# Fitting a minibinder to an arginine-rich site on a MerR-type protein

A surface crowded with arginines poses an awkward chemical problem. Their long, positively charged side chains are comfortable in water, and a binder must compensate for whatever water it displaces. Our target, a bacterial HTH merR-type domain-containing protein, mixes such arginines with small nonpolar patches across its helices, strands and loops.

The target sequence: MNTQYTITELAREFDVTPRAIRFYEDQGLLSPSREGSGGLRRVYSGRDRTRLKLTLRGKRLGFTLSEIRGLLDLYESPTDTVPQLNAFLATVTRHREVLERQLEDLNATLEDLAQYETQARALLEGGTRQPLRADEQADEKAAH

The starting design, a helical minibinder of 91 residues: PSEAERRAGYKQLMKLLQKQVDAIDDLKFAKEQAAKAGGSEKPMKEAEAQAAREQVIKELNKVLGFLKANPEFVDAKPAQEVIAEALRELQ

A model of the two together, with the target as the first chain:
């Protein structure tokens, strides 16, 4: 497997633009080396590839780039402090809870839409809609 | 020109060259996306590749203008390599 990557190779693999990859470098998430005349060519390591992969996953899970950088740096540096580990666990737990709530809301929405679709199909199969009577449409205008 | 003026000129040239390299990388990606696109997305991806090509031309003209105004850099190897790559990508 390759141990060095160009920006377009990474952009292709992860389906992101080169502009996004350069932005992640600017944010401290990636640290490519420089090669070629004048050091103009970026060369990404296997470590950079792994950090990009985890950055994109963290974004999908709702982490900010600052949170992602902190998590990646914690993983790669020696740390044994209880406060840092507790902050990491709290961040992961909070994001898990947010995602679980979003999933619950989406499922409830899909159930509601399925019910409305069933009702609409029944009305179309039953023929023409009866006009609403005026009293059934009762003045729903704001109270006077 | 003073030493500070020569350093500033070199830094400006390197900034222009980096923008040219970035534009070439953007064009390579846009061309790959256009080649992969099918159906209704293909005209949009081809337009994006054409816009990226126009950006490479724009950045190349900035590099060439700087070199014309600053002849001490005409034979700079990084500039020659970036210009050659830009010309290959325009084909």

All structures and binding outcomes here are computed predictions, and none has been measured. Each design adds mutations to the parent, meaning the best binder so far. Target residues are always identified as such, and all others belong to the binder.

## Design 1

Will tryptophan in place of both Asp22 and Asp25 let the binder engage the target more strongly? No, far less strongly, the prediction says.

In the parent's first helix, Asp22 forms salt bridges with target Arg22 and Arg42, while Asp25 rests against target Ile7. The mutant cannot be placed reliably. Lost charge and added bulk could both contribute.

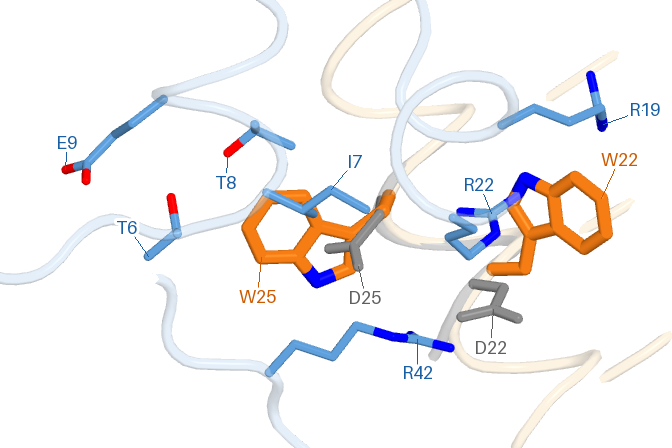
Tryptophans at 22 and 25 on the parent's pose near target Ile7, Arg22 and Arg42, with old side chains gray, new ones orange and target residues blue. Throughout, dashed lines are the polar contacts of just the one model drawn; the description keeps to bonds found in a majority of the models.

## Design 2

Do isoleucine in place of Leu17 and arginine in place of Phe29 make a weaker binder? Yes, a far weaker one is predicted.

Leu17 normally meets target Leu40, and Phe29 covers target Ala11, Val16, Thr17 and Pro18. No dependable complex emerges. Arginine probably suits that largely nonpolar patch poorly, though isoleucine may share the blame.

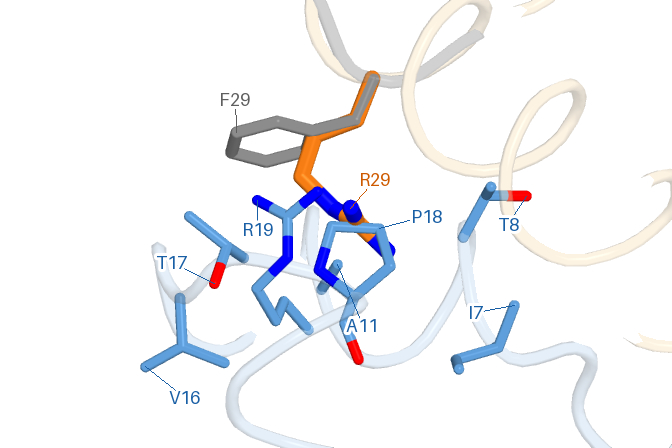
Arginine in place of Phe29, overlaid near target Ala11, Val16 and Pro18.

## Design 3

With glutamate in place of Lys58, is the binder stronger or weaker? Stronger, as modelled, and this becomes the parent.

Neither side chain at this second-helix position keeps contact with the target. Elsewhere, Gln18 gains packing against target Leu40 while Met14 loses it. The contacts offer no clear explanation, but a more negative binder may be drawn toward the arginine-rich site.

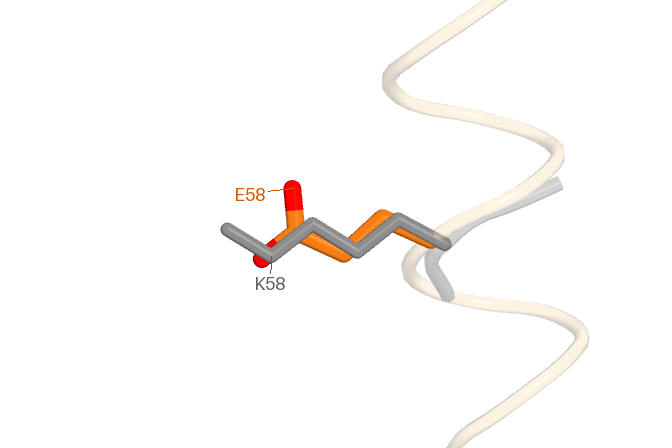
Glutamate in place of Lys58, with no target residue close enough to draw.

## Design 4

Would glutamine in place of Asp26 and tyrosine in place of Glu85 leave binding any different? Yes, it is predicted to be weaker.

Asp26 pairs with target Arg19 and Arg22, whereas neutral glutamine only grazes target Thr17, Pro18 and Arg19. On the third helix, Glu85's salt bridge to target Arg41 gives way to a tyrosine without a lasting partner. Either lost charge could matter.

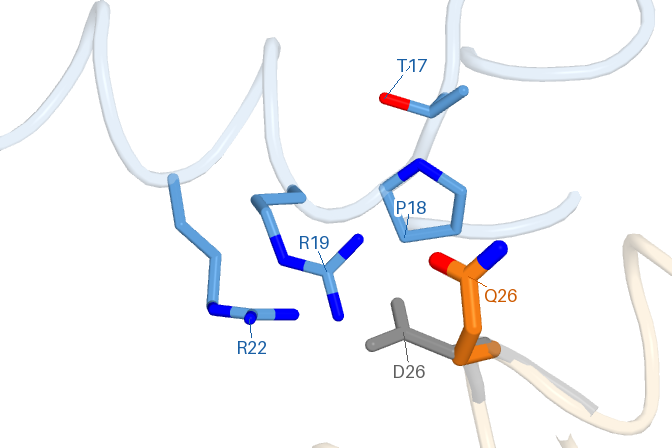
Glutamine in place of Asp26, near target Arg19 and Arg22.

## Design 5

Do aspartate in place of Phe29 and leucine in place of Pro78 compromise recognition of the target? Yes, predicted recognition suffers badly.

Aspartate puts a small, charged group where a ring covered the patch around target Val16. Leucine replaces a compact proline lying against target Ser37. Both plausibly spoil the fit, and the binder's placement becomes uncertain.

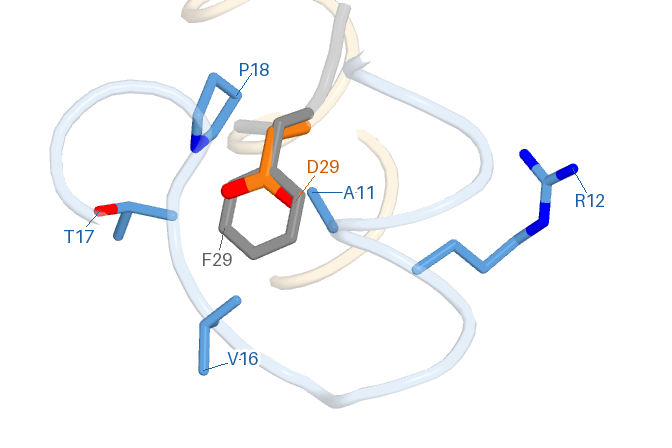
Aspartate in place of Phe29, overlaid near target Ala11, Val16 and Pro18.

## Design 6

Will tryptophan in place of Asp26 and tyrosine in place of Glu81 strengthen engagement? No, it is expected to be much weaker.

Asp26 bridges target Arg19 and Arg22, and Glu81 hydrogen-bonds to target Ser37. With both acids exchanged for aromatics, no convincing arrangement appears. Losing Asp26 is a suspect shared with design 4.

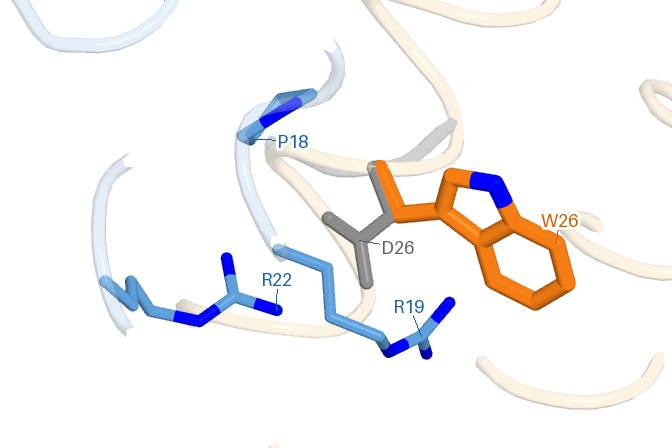
Tryptophan in place of Asp26, overlaid near target Arg19 and Arg22.

## Design 7

Do valine in place of Leu17 and glutamine in place of Glu81 weaken the binder? Yes, computed binding is weaker.

Valine still reaches target Leu40, but glutamine loses the hydrogen bond to target Ser37 and only brushes that loop. Pro78 also loses its packing against the serine. Together, the mutations seem to loosen the hold on the loop.

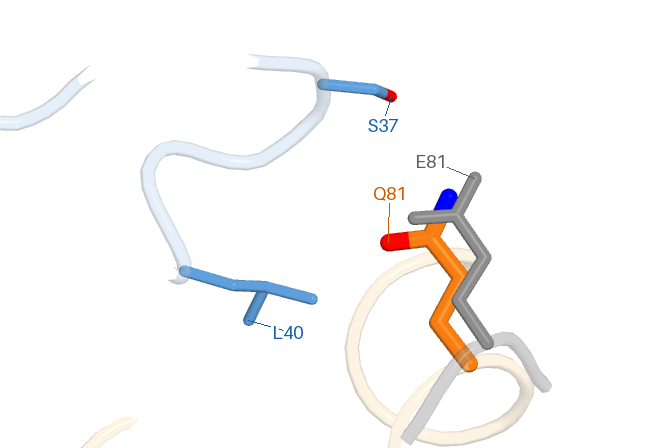
Glutamine in place of Glu81, near target Ser37 and Leu40.

## Design 8

With tryptophan in place of Gln18 and serine in place of Pro78, would you expect a stronger or weaker binder? Far weaker, by prediction.

Gln18 hydrogen-bonds to target Arg34 and the backbone of target Leu40, while Pro78 meets target Ser37. The mutant has no trustworthy placement. Glutamine's amide both donates and accepts hydrogen bonds, a role tryptophan probably cannot fill, and losing proline may add to the cost.

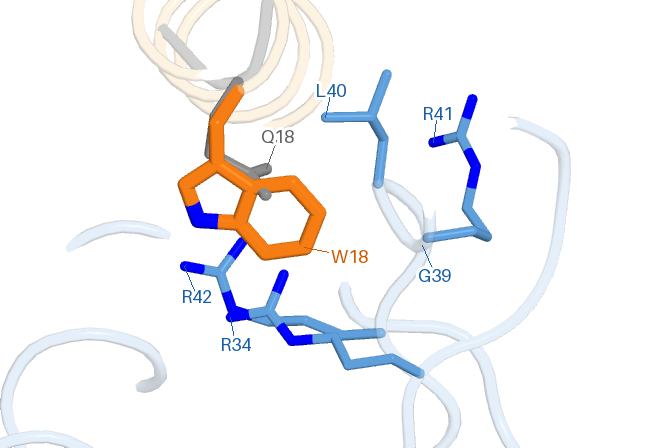
Tryptophan in place of Gln18, overlaid near target Arg34 and Leu40.

## Design 9

Would tyrosine in place of Asp25 and lysine in place of Glu81 alter binding? Yes, modelled binding is much weaker.

In this parent, Asp25 touches target Ile7 and pairs with target Arg41, and Glu81 bonds to target Ser37. The new contacts cannot be resolved, but removing one acid and reversing another's charge likely works against a positive site.

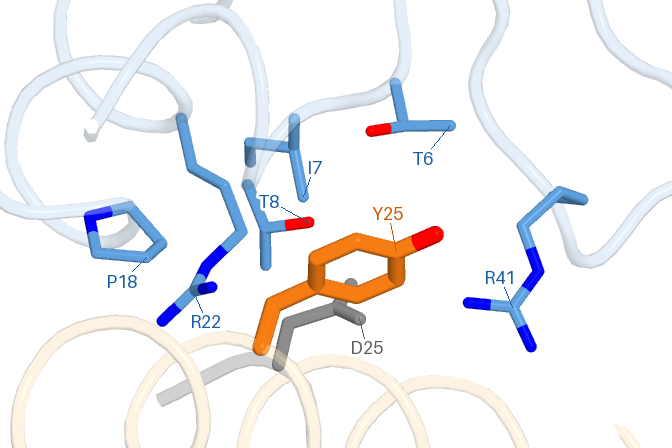
Tyrosine in place of Asp25, overlaid near target Ile7 and Arg41.

## Design 10

Do histidine in place of Leu17 and alanine in place of Val82 compromise recognition? Yes, severely, according to the prediction.

Leu17 sits against target Leu40, which Val82 also touches lightly. A more polar ring and a shorter side chain may leave that leucine poorly sheltered, although the modelled complex is too uncertain to show this.

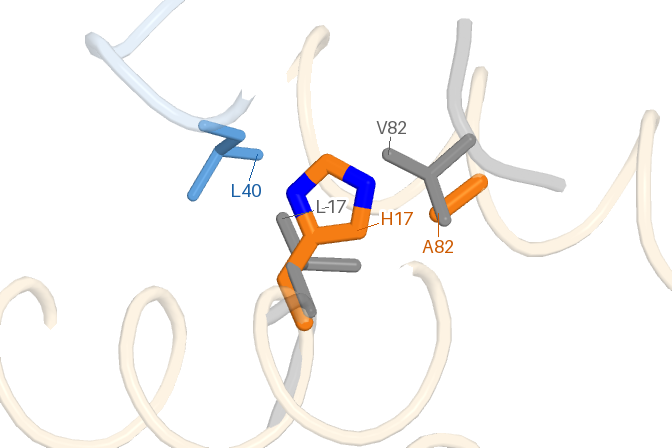
Histidine in place of Leu17 and alanine in place of Val82, near target Leu40.

## Design 11

Will tyrosine in place of Val21 and glutamine in place of Asp26 give a stronger hold? No, a far weaker one is predicted.

Val21 only skims target Leu40 and Arg41, while Asp26 pairs with target Arg19 and Arg22. This mutant lacks a credible docking geometry. Design 4 carries the same glutamine at a smaller cost, suggesting that tyrosine is too bulky for position 21.

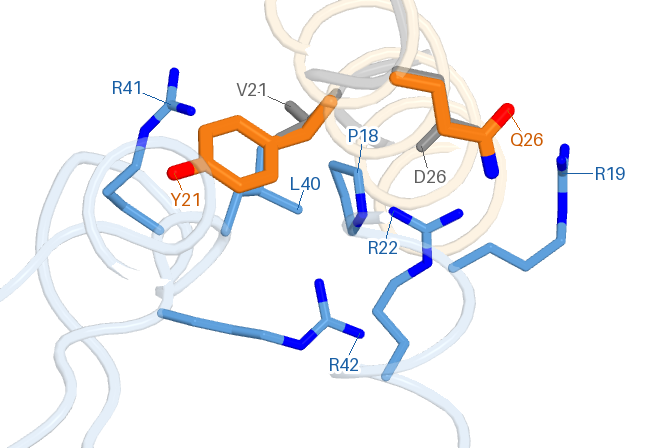
Tyrosine at 21 and glutamine at 26, overlaid near target Arg19, Arg22, Leu40 and Arg41.

## Design 12

Do leucine in place of Val21 and isoleucine in place of Val74 make a weaker binder? No, predicted binding is in fact stronger, and both join Glu58 in the parent.

Leucine, one carbon larger, settles against target Leu40 and Arg41, which valine hardly reached. Position 74, in a loop, has no persistent target contact before or after. Better packing at 21 is the likelier explanation, but neither mutation is tested alone.

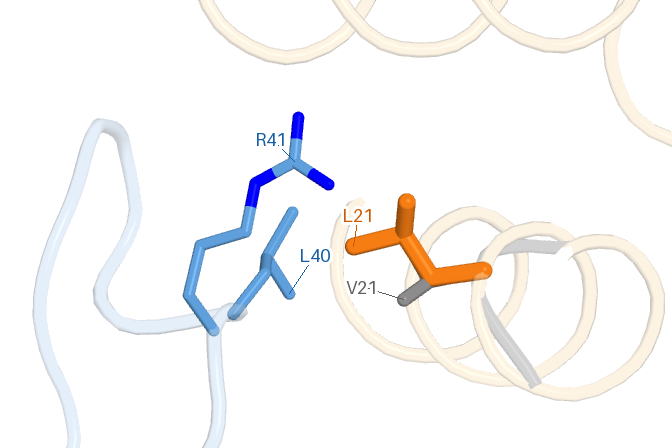
Leucine in place of Val21, near target Leu40 and Arg41.

## Design 13

With alanine in place of both Ser40 and Pro78, is the result stronger or weaker? Much weaker, as computed.

Ser40 lies in a binder loop with no regular target partner, while Pro78 leans on target Ser37. No reliable complex remains. Proline may shape the start of the third helix, but an effect on the Ser40 loop is also possible.

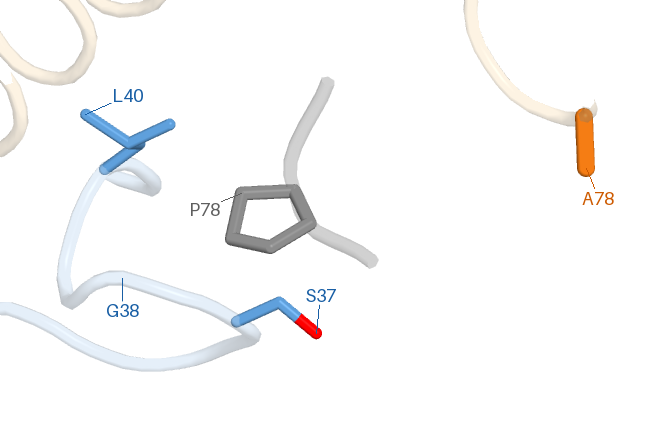
Alanine in place of Pro78, overlaid near target Ser37 and Gly38.

## Design 14

Would glycine in place of Leu21 make any difference to binding? Yes, it is predicted to be far weaker.

This single mutation removes the side chain lying against target Leu40 and Arg41, and the binder no longer docks convincingly. Glycine probably leaves a cavity and may also destabilize the first helix.

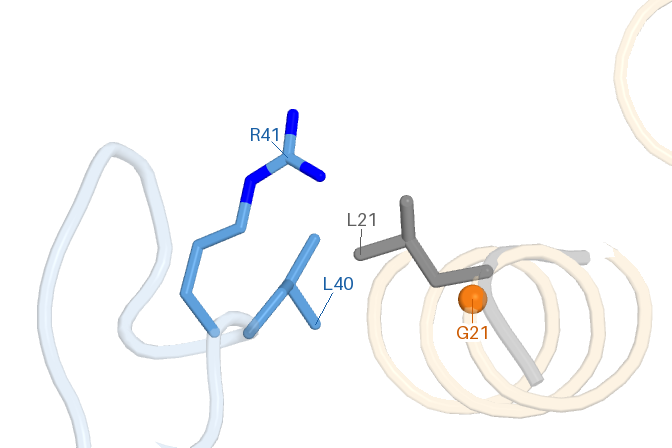
Glycine in place of Leu21, overlaid near target Leu40 and Arg41.

## Design 15

Does tyrosine in place of Glu85 compromise recognition? No, predicted recognition is about the same, and the parent stays.

The salt bridge to target Arg41 disappears, as does Leu21's packing against that arginine, and tyrosine finds no stable contact. These interactions appear dispensable. That points to the Asp26 mutation as the problem in design 4, albeit on an earlier parent.

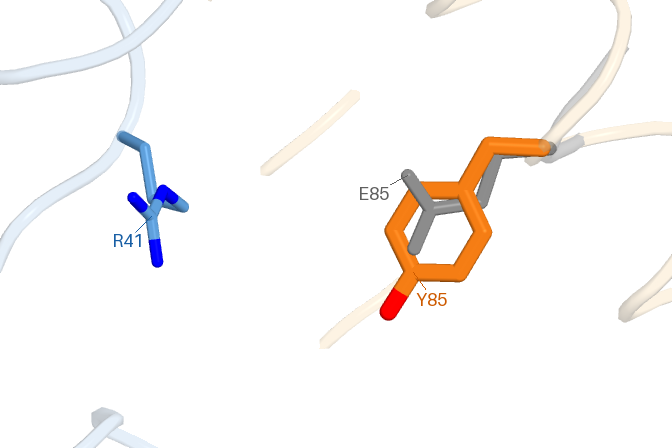
Tyrosine in place of Glu85, near target Arg41.

## Design 16

Will tryptophan in place of Asp26 and leucine in place of Pro78 let the binder engage more strongly? No, much less strongly, as modelled.

The acid serving target Arg19 and Arg22 goes, along with the proline beside target Ser37, leaving the binding geometry unresolved. Extra hydrophobic bulk seems a poor substitute for these contacts.

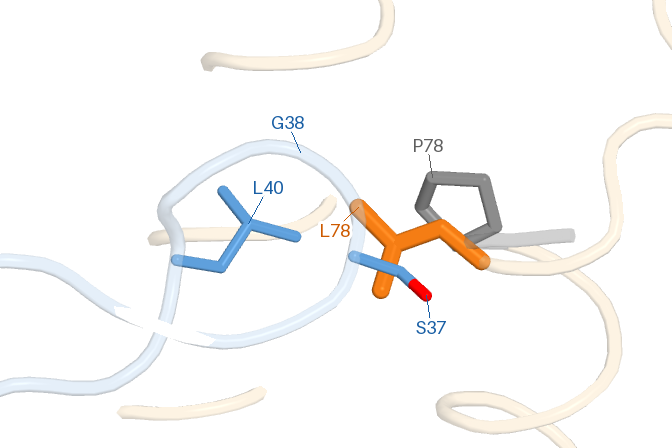
Leucine in place of Pro78, overlaid near target Ser37 and Gly38.

## Design 17

Does glutamate in place of both Asp22 and Asp26 weaken the binder? Yes, predicted binding falls sharply.

The two aspartates share target Arg22, with Asp22 also reaching target Arg42 and Asp26 target Arg19. Glutamate keeps the charge and adds just one methylene group, yet no dependable complex results. Side-chain length apparently matters at one or both positions.

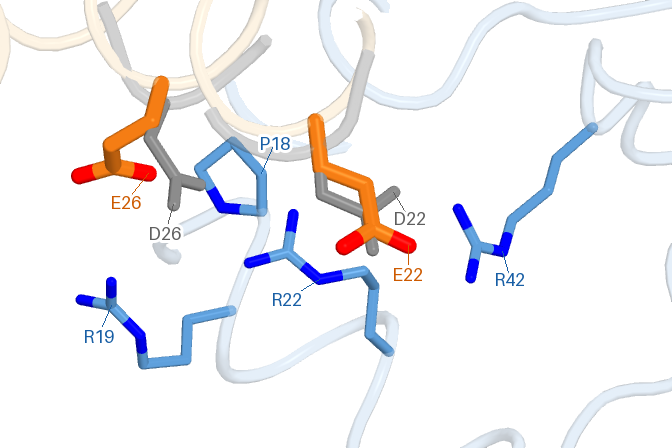
Glutamates at 22 and 26, overlaid near target Arg19, Arg22 and Arg42.

## Design 18

With phenylalanine in place of Gln18 and proline in place of Asp25, is binding stronger or weaker? Far weaker, the prediction says.

Phenylalanine cannot reproduce Gln18's hydrogen bonds to target Arg34 and Leu40. Proline may kink the helix where Asp25 meets target Ile7 and Thr8. Either could explain why the mutant has no clear placement.

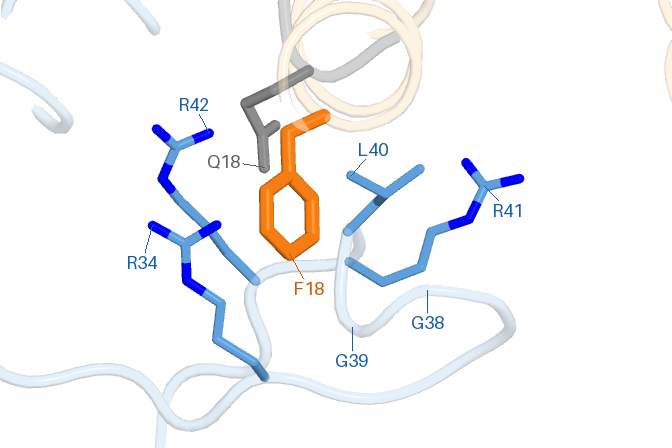
Phenylalanine in place of Gln18, overlaid near target Arg34 and Leu40.

## Design 19

Would lysine in place of Gln33 and glutamate in place of Lys77 leave binding any different? Yes, it is predicted to be stronger, and both are kept.

Gln33 only grazes target Asp15, whereas lysine forms a salt bridge with it. Glu77 sits more fully against target Ser37 than lysine did, although Glu81 loses its hydrogen bond there. Either new contact could account for the gain.

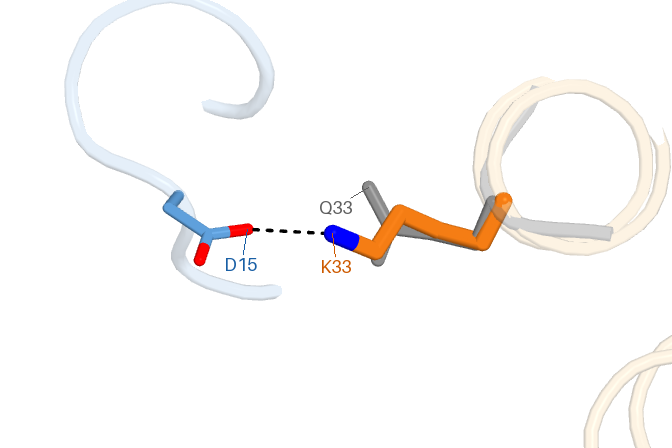
Lysine in place of Gln33, near target Asp15.

## What this target wants

Design 19 is the best overall, with far stronger predicted binding than the start. It carries the new residues Leu21, Lys33, Glu58, Ile74 and Glu77.

Its sequence: PSEAERRAGYKQLMKLLQKQLDAIDDLKFAKEKAAKAGGSEKPMKEAEAQAAREQVIEELNKVLGFLKANPEFIDAEPAQEVIAEALRELQ

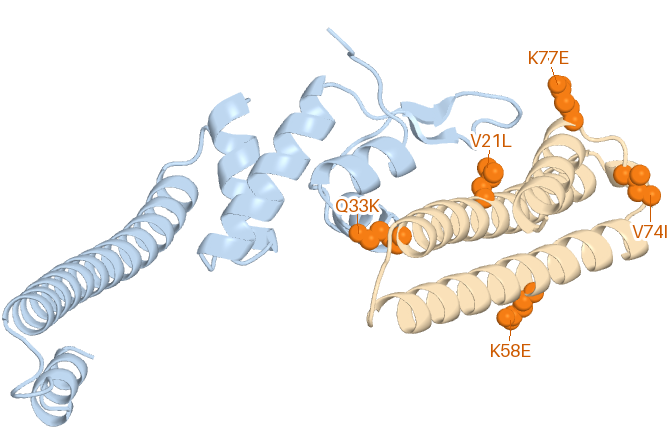
The final complex, with the target pale blue, the binder pale orange and side chains that differ from the start as orange spheres.

The predictions favor an interface carried by the first helix, with charges matched locally. Short acids at 22 and 26 meet target Arg19, Arg22 and Arg42, Glu32 pairs with target Arg12, and a lysine at 33 answers target Asp15. Away from the interface, glutamate is preferred to lysine at 58.

They also favor well-fitted packing: leucines at 17 and 21 around target Leu40, and phenylalanine at 29 over the patch around target Val16. Glutamine at 18 supplies hydrogen bonds, while Glu77 and Pro78 rest on the target's Ser37 loop. Position 85 tolerates losing its acid.

The changes to avoid, by these predictions, are removing or lengthening the central aspartates, putting charge at 29, placing glycine or a bulky ring at 21, adding aromatics at 18 and replacing Pro78. Most of those warnings come from paired mutations, so the cost of each one alone is less certain.